The target is the haemolysin-type calcium binding-related domain-containing protein from Aquaspirillaceae, possibly a single domain of it.

Target sequence: MEMKPGEDAHGYSALGGDDTVNGSKYVDFIYGGTGNDILYGNGGDDALFGESGNDRLSGGIGVDLLHGGDGNDVLDGGAGFDDLLGGFGNDLYVAYIGQGQDRINDGVTSSFTPDYGGGIDIVQIPNLTLNQVYAGRYNNDLYLSSVADASDGQLNEGVAITNFFLGGIYTIEYLQTSDYTVNLSQYFNVV

Starting minibinder: EMPEERIKRILKDLEKFRKENRGFTESQYIAIEFYEELLKSALKNGFEFKEDEEGVEAIFYNFQGLPDRISLDFLENFVEHLKNQ

Modelled complex:
Amino acid sequence: MEMKPGEDAHGYSALGGDDTVNGSKYVDFIYGGTGNDILYGNGGDDALFGESGNDRLSGGIGVDLLHGGDGNDVLDGGAGFDDLLGGFGNDLYVAYIGQGQDRINDGVTSSFTPDYGGGIDIVQIPNLTLNQVYAGRYNNDLYLSSVADASDGQLNEGVAITNFFLGGIYTIEYLQTSDYTVNLSQYFNVV
Amino acid sequence: EMPEERIKRILKDLEKFRKENRGFTESQYIAIEFYEELLKSALKNGFEFKEDEEGVEAIFYNFQGLPDRISLDFLENFVEHLKNQ
């Protein structure tokens, strides 16, 4: 039976307070509300909205959308091809190279909100050392993958940082690997 | 059904949501605009389709042959979720 759109059998809205919400193995739409929330999509193709507060979002398996919102958020897309939107504040994006391609859009553009700079943001690649990271530019985007994948022409298992070279709100300031934290734009000199 | 027609239908619905002031949250409007622009880019650049047990993805390739992708089933579910708010 097809689940009717807009029926919230797999939807959940936490209001105030610091909440933990676990999604199902199906498509879930999860809204944290105010407070510092922890949202798990688990299986299925999910949408997680932290909204206000310092939230932690984990997509799990599947094609997931993670939007941190306001505050200092942690976004981990998990396995699959995920869209990660940090929003306002100082956000941390966690990407494991080799688990599908994540797309990071750190800039916030909307006809309904002012578009201010995105704070100080970090992309973390915990499964590689700094020397194992390859950085490339495609149009305005910064692409991060492993040196091994780049040398073998297998660039589809990385992370894409959309519009990074437009500057301003679209930049991510630091790359954190298993062994070092560096200023992203200065270390690779791809500007 | 033709996957390109699904993309066009999703895009039409997202554009309508953005224009009609339906009282969505700021997070929802940001997601609407994000996917609206992604779908416009896919239609402009051309795409192929991949179907598996989880549904249909639109796949378009950048100049290096690297795939970029859009899950049509996710977006249809997102659109229907928003229609019933």
């Amino acid at each position: 039976m097809e689940m009717k759109p807009g029926e919230d059998a797999h939807g959940y809205s936490a209001l105030g307070g610091d909440d933990t919400v676990n999604g199902s193995k199906y498509v879930d739409f999860i809204y944290g509300g105010t407070g510092n929330d922890i949202l798990y999509g688990n299986g299925g193709d999910d949408a997680l909205f932290g909204e206000s507060g310092n939230d932690r979002l984990s997509g799990g398996i599947g094609v997931d959308l993670l939007h941190g919102g306001d505050g200092n958020d942690v976004l981990d897309g998990g396995a699959g091809f995920d869209d990660l939107l940090g929003g306002f504040g100082n956000d941390l994006y966690v990407a494991y190279i080799g688990q599908g391609q994540d797309r990071i859009n750190d800039g916030v553009t909307s006809s309904f909100t002012p578009d201010y700079g995105g704070g100080i943001d970090i992309v973390q690649i915990p499964n590689l050392t700094l020397n194992q990271v390859y950085a490339g530019r495609y149009n305005n985007d910064l692409y991060l993958s492993s040196v091994a994948d780049a040398s073998d022409g297998q660039l589809n298992e990385g992370v894409a940082i959309t519009n990074f070279f437009l500057g301003g709100i679209y930049t991510i300031e630091y790359l954190q690997t298993s062994d070092y934290t560096v200023n992203l734009s200065q270390y690779f000199n791809v500007v | 059904e033709m996957p390109e027609e699904r993309i066009k239908r999703i895009l039409k619905d997202l554009e309508k949501f953005r224009k009609e002031n339906r009282g969505f949250t700021e997070s929802q409007y940001i997601a609407i605009e994000f996917y609206e622009e992604l779908l416009k880019s896919a239609l402009k650049n051309g795409f192929e389709f991949k179907e598996d047990e989880e549904g249909v993805e639109a796949i378009f390739y950048n100049f290096q042959g690297l795939p970029d992708r859009i899950s049509l089933d996710f977006l249809e579910n997102f659109v229907e979720h928003l229609k019933n708010q």

All structures and binding outcomes here are computational predictions, and none has been measured.

## Round 1: positions 26 and 58

Applied to the starting binder, Glu26→Thr and Ala58→Arg are predicted to boost binding greatly. Ala58, in strand 2, has no lasting partner, whereas arginine forms a salt bridge with target Asp45 and rests against target Val63. In helix 2, the shorter Thr26 only grazes target Thr113, which glutamate lay against. The new charge pair is the likelier benefit, but the swaps come together and the whole binder shifts. Both are kept in the parent, the best design so far, on which the next round builds.

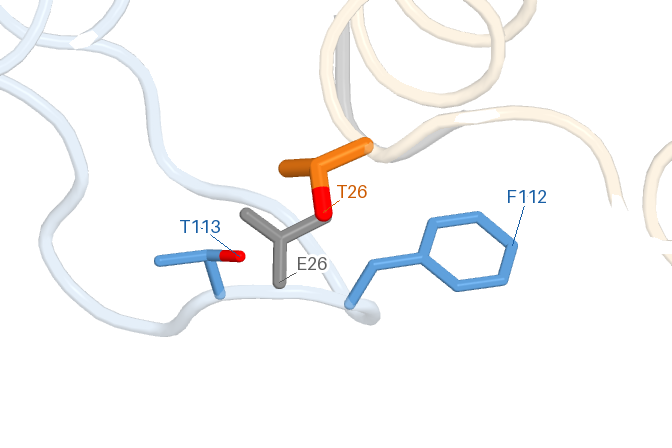
Glu26→Thr near target Phe112 and Thr113, with the old side chain gray, the new one orange and the target's residues blue. Throughout, dashed lines are the polar contacts of just the one model drawn; the text follows the consensus of the predictions, so the two can differ.

## Round 2: positions 29 and 74

Tyr29→His with Phe74→Glu is expected to reduce affinity sharply, so the parent stays. In the parent, Tyr29 leans on target Phe112, while Phe74, in helix 3, covers target Val27, Phe29, Asp45 and Asp46. The variant cannot be placed reliably on the target. Plausibly, glutamate both removes a broad nonpolar surface and brings negative charge up to two aspartates, though His29 may contribute.

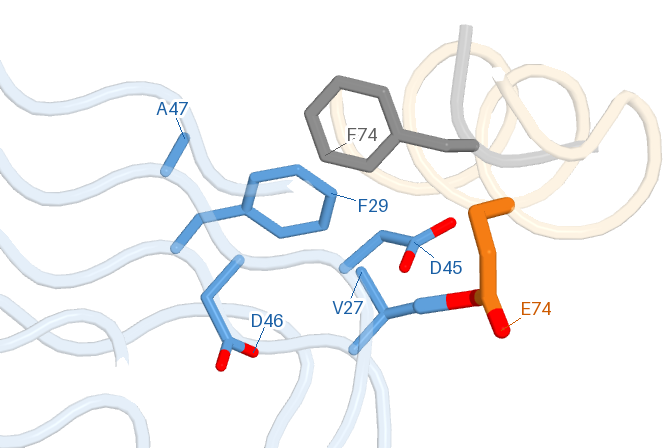
Phe74→Glu, with target Val27, Phe29, Asp45 and Asp46.

## Round 3: positions 28 and 58

Combining Gln28→Arg and Arg58→Gly is predicted to diminish binding severely, and neither is kept. No dependable bound arrangement emerges, so we reason from the parent. Glycine cannot maintain the salt bridge to target Asp45 and generally suits strands poorly. Replacing Gln28, in helix 2, also puts a hydrogen bond to target Tyr31 at risk.

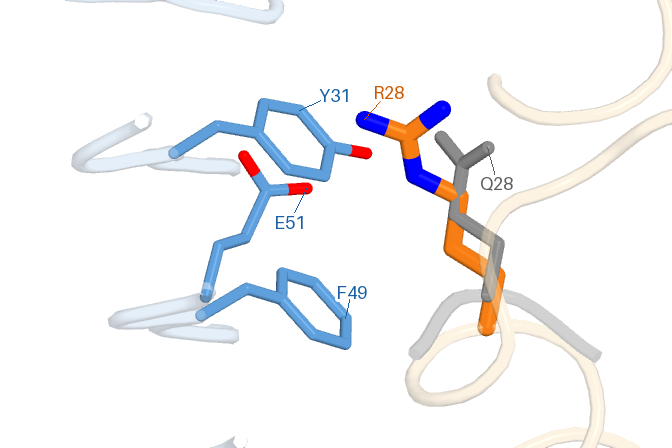
Gln28→Arg, with target Tyr31, Phe49 and Glu51.

## Round 4: positions 28 and 77

When Gln28→Arg is paired with Asn77→Tyr, expected affinity is about unchanged, and the parent stands. Arg28 still lies against target Tyr31, without the hydrogen bond. In helix 3, Tyr77 touches target Val27 as well as the Phe29 that asparagine reached. Unless tyrosine is offsetting a large penalty, Arg28 is tolerated, which points to Gly58 as the main problem in round 3.

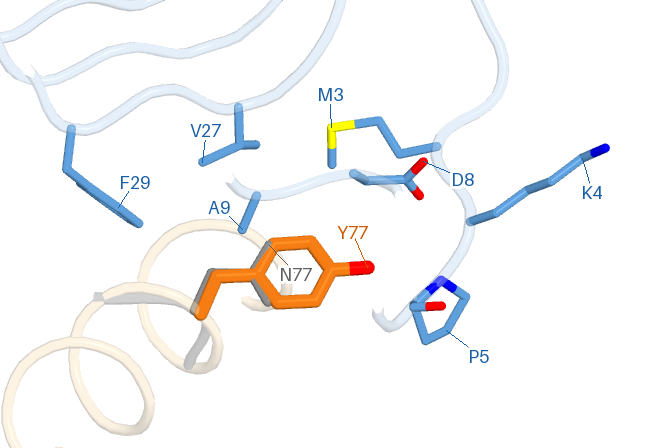
Asn77→Tyr near target Ala9, Val27 and Phe29.

## Round 5: positions 64 and 69

Gln64→Asn and Arg69→Tyr are expected to reduce affinity and are set aside. The shorter loop residue Asn64 keeps a hydrogen bond to target Asp141 but loses those to target Asn139 and Asn163. In strand 3, Tyr69 meets target Val63 and Phe81 just as arginine does. The missing bonds may explain the decline, although removing arginine's charge could also matter.

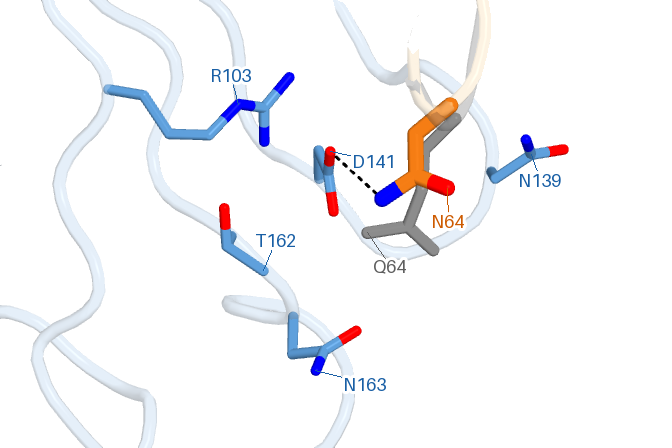
Gln64→Asn beside target Asn139, Asp141 and Asn163.

## Round 6: positions 28, 38 and 78

Together, Gln28→Glu, Leu38→Lys and Phe78→Leu are predicted to boost binding. Leu38, in helix 2, hardly reaches target Asp83, but lysine forms a salt bridge with it, despite approaching the positive target Arg103. Glu28 preserves the hydrogen bond to target Tyr31, and Leu78, in helix 3, stays against target Phe29. The added charge pair is a reasonable explanation, though no variant isolates it. All three swaps enter the parent.

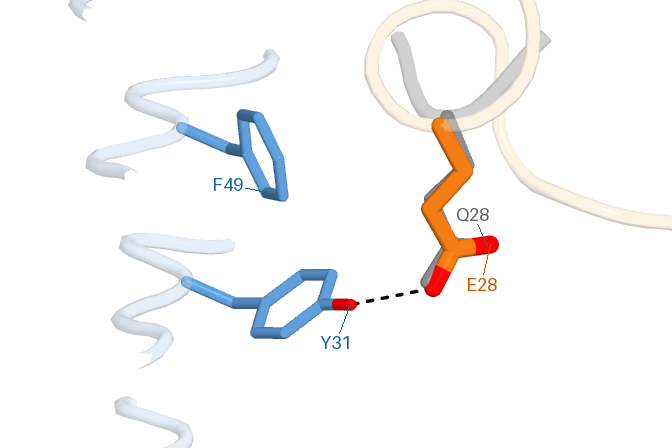
Gln28→Glu near target Tyr31 and Phe49.

## Round 7: positions 35 and 81

Two tryptophan swaps, Tyr35→Trp and His81→Trp, are predicted to diminish binding, leaving the parent in place. Each keeps its old partners and adds one: target Ala47 for Trp35 in helix 2, and target Gly11 for Trp81 in helix 3. Meanwhile, binder Glu33 no longer nestles against target Ser110 and Ser111. The larger rings may nudge helix 2 out of position, so extra local contact need not help the whole interface.

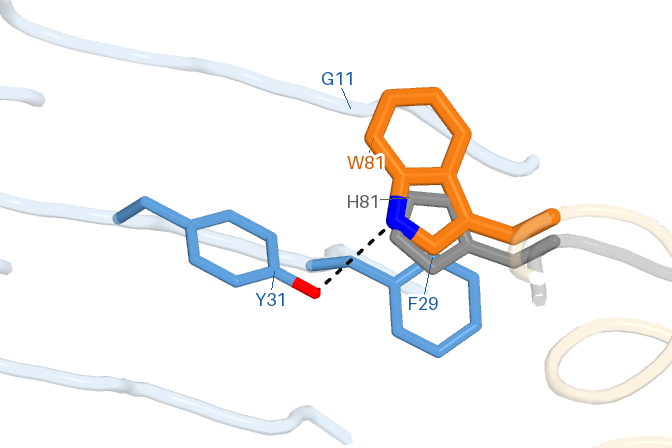
His81→Trp, with target Gly11, Phe29 and Tyr31.

## Round 8: positions 66 and 74

Leu66→Trp plus Phe74→Arg is expected to reduce affinity greatly, and both are dropped. In strand 3, Trp66 trades leucine's contact with target Arg103 for target Tyr138, Asp141, Tyr143 and Ala160. Arg74 hydrogen-bonds to the backbone of target Asp45 but abandons target Val27 and Phe29. Read alongside round 2, this suggests that neither charge can stand in for the phenyl ring, although Trp66 may carry its own cost.

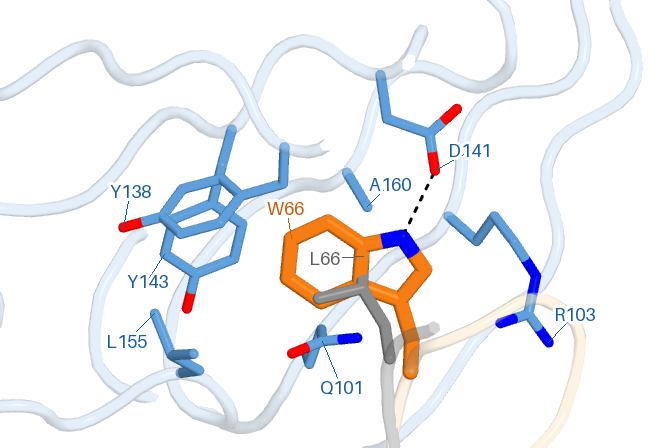
Leu66→Trp among target Arg103, Tyr138, Asp141, Tyr143 and Ala160.

## Round 9: positions 34, 67 and 78

With Phe34→Ile, Pro67→Glu and Leu78→Phe, predicted binding holds roughly level, and the parent is retained. In helix 2, Ile34 touches target Leu85 in place of target Leu65, Asp83 and Asn105. Glu67, in strand 3, loses a backbone hydrogen bond to target Gln101, while either residue at 78 meets target Phe29. The contacts do not explain why these losses cost so little.

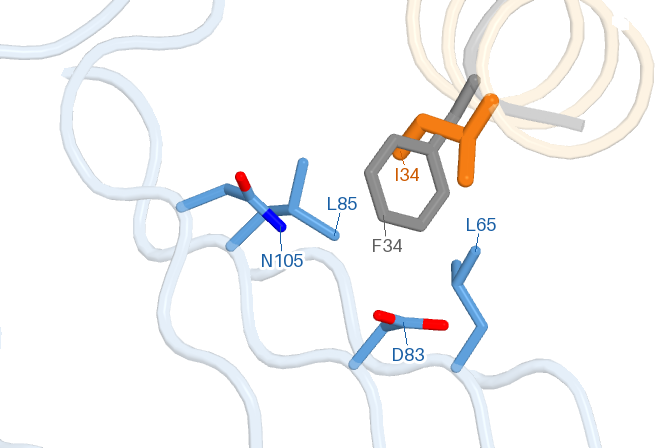
Phe34→Ile near target Leu65, Asp83, Leu85 and Asn105.

## Round 10: positions 27 and 64

The pair Ser27→Met and Gln64→Leu is predicted to diminish binding and is not carried forward. Met27, in helix 2, extends to target Glu51 and Gly69 but gives up serine's hydrogen bond to target His67. Leu64 lies against target Arg103, to which glutamine hydrogen-bonds in this parent. Both swaps exchange a polar bond for simple packing, apparently a poor trade at one site or both.

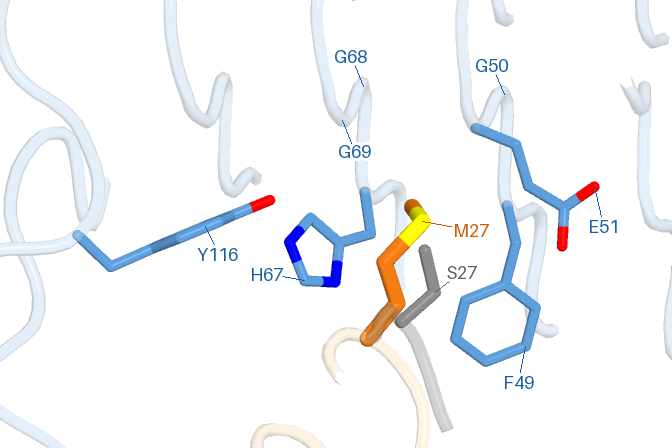
Ser27→Met, with target Phe49, Glu51, His67 and Gly69.

## Round 11: positions 27, 69 and 71

Ser27→Trp, Arg69→Gln and Ser71→Lys are expected to reduce affinity drastically, so the parent remains. The modelled complex is too uncertain to give contacts. In the parent, Ser27 fits against target Phe49 and His67, where tryptophan may be too bulky. Arg69 rests on target Val63 and Phe81, and the loop residue Ser71 skims target Asp45, so changes there could add to the loss.

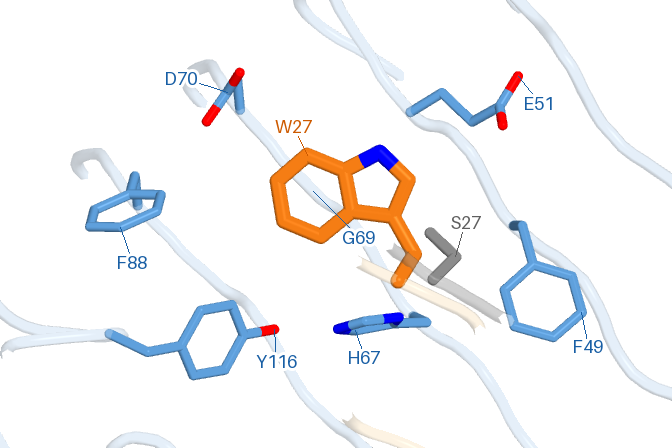
Ser27→Trp, with target Phe49, Glu51 and His67.

## Round 12: positions 25 and 35

Little change in affinity is expected from Thr25→Ser and Tyr35→Arg, and neither is adopted. Loop position 25 only brushes target Tyr31 and Glu51 with either side chain. Arg35 gains a salt bridge to target Asp83, but binder positions 34 and 35 both lose contact with target Leu65. The effects may cancel, particularly as binder Lys38 already pairs with that aspartate.

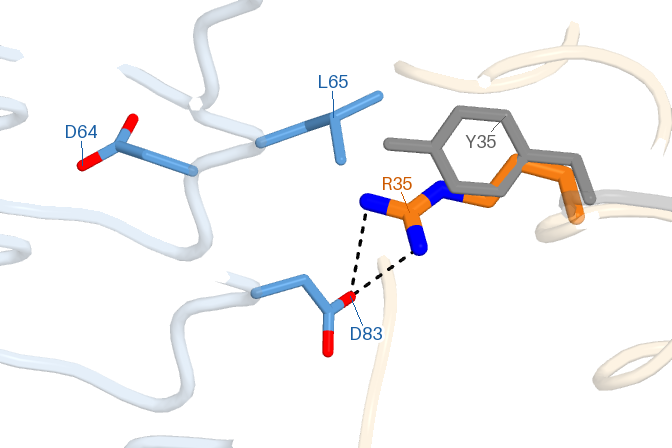
Tyr35→Arg near target Asp64, Leu65 and Asp83.

## Round 13: positions 28 and 34

Glu28→Asp and Phe34→Leu are predicted to leave binding much as it is, and the parent is unchanged. Aspartate still hydrogen-bonds to target Tyr31. Leucine keeps contact with target Leu65 and Asp83, though not Asn105, and binder Ser27 moves its hydrogen bond from target His67 to target Glu51. Smaller side chains of similar chemistry seem adequate at both swapped positions.

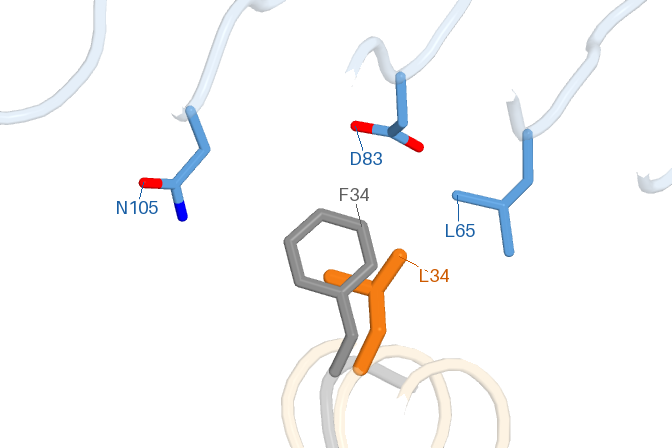
Phe34→Leu beside target Leu65, Asp83 and Asn105.

## Round 14: positions 33, 69 and 74

The combination of Glu33→Ser, Arg69→Gln and Phe74→Val is predicted to diminish binding steeply and is discarded. In helix 2, Ser33 loses glutamate's hydrogen bonds to the backbone and side chain of target Ser111. Gln69 no longer reaches target Val63, and Val74 leaves target Val27 and Phe29 while picking up Leu65. Binder Glu28 also parts from target Tyr31. Shortening three side chains probably loosens several regions at once, and their shares cannot be separated.

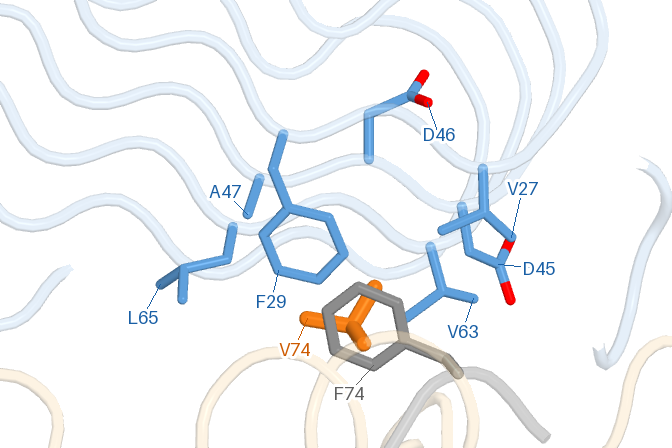
Phe74→Val among target Val27, Phe29, Asp45, Asp46 and Leu65.

## Round 15: positions 26 and 77

Thr26→Glu with Asn77→Leu is expected to enhance affinity, and both join the parent. Where asparagine touches only target Phe29, leucine spans target Ala9, Val27 and Phe29, a nonpolar patch suited to its hydrocarbon side chain. Glu26, the starting residue, gives up threonine's contact with target Thr113 and sits near the like-charged target Asp70. Leu77 therefore looks the likelier source of the gain.

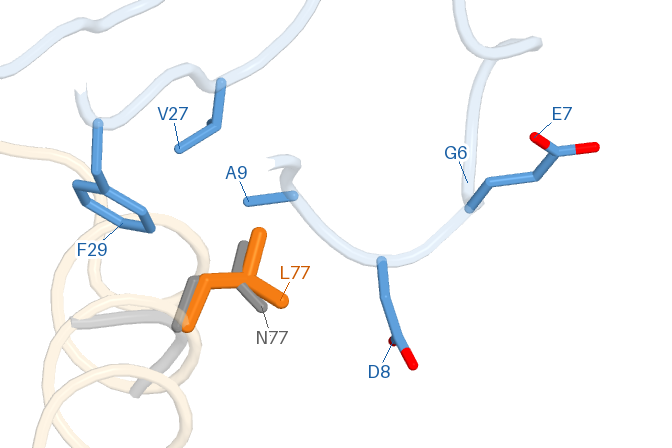
Asn77→Leu near target Ala9, Val27 and Phe29.

## Round 16: positions 28 and 74

Glu28→Gln and Phe74→Val are expected to reduce affinity by a wide margin, so the parent is kept. Of the phenyl ring's partners, Val74 retains only target Asp45, and Gln28 loses its hold on target Tyr31. Because glutamine bonds to that tyrosine in earlier parents, and the same contact disappears alongside Val74 in round 14, valine is the more probable cause.

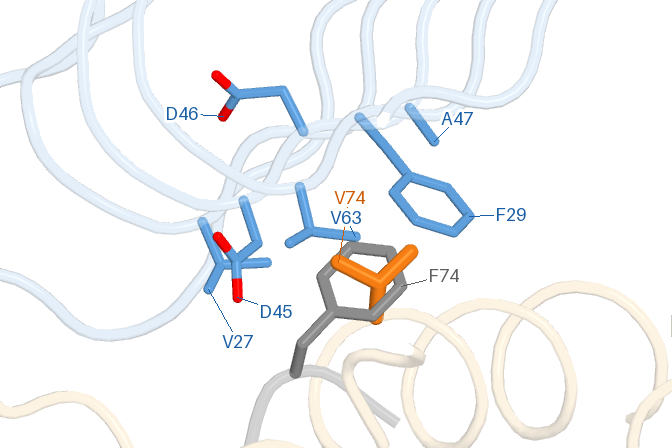
Phe74→Val, with target Val27, Phe29, Asp45 and Asp46.

## What the predictions favor

The best design overall comes from round 15 and is predicted to bind far better than the start. It differs by Gln28→Glu, Leu38→Lys, Ala58→Arg, Asn77→Leu and Phe78→Leu.

Its sequence: EMPEERIKRILKDLEKFRKENRGFTESEYIAIEFYEEKLKSALKNGFEFKEDEEGVERIFYNFQGLPDRISLDFLELLVEHLKNQ

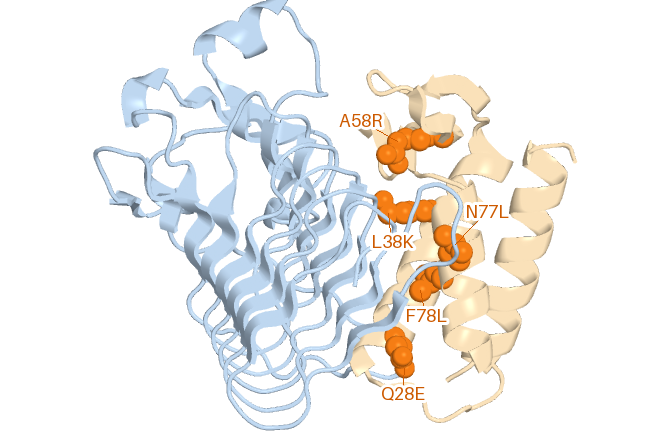
The whole final complex, with the target pale blue, the binder pale orange and the side chains that differ from the start as orange spheres.

Since the swaps come in groups, preferences at single positions are inferences. The predictions favor nonpolar cover from helix 3 around target Val27 and Phe29: phenylalanine at binder position 74, leucine at 77, and either of those at 78. They also favor positive side chains that reach target aspartates, with Arg58 facing Asp45 and Lys38 facing Asp83.

Along helix 2, they favor a small polar Ser27 beside target His67, a glutamate or aspartate at 28 for target Tyr31, and a Glu33 long enough to reach target Ser111. Binder position 34 appears to accept phenylalanine, leucine or isoleucine. Elsewhere, Gln64 and Arg69 are best retained.

Above all, the predictions argue against replacing Phe74, since every variant with a charged or smaller residue there fares far worse. They also discourage glycine at 58, bulky side chains at 27, and paired tryptophans at 35 and 81.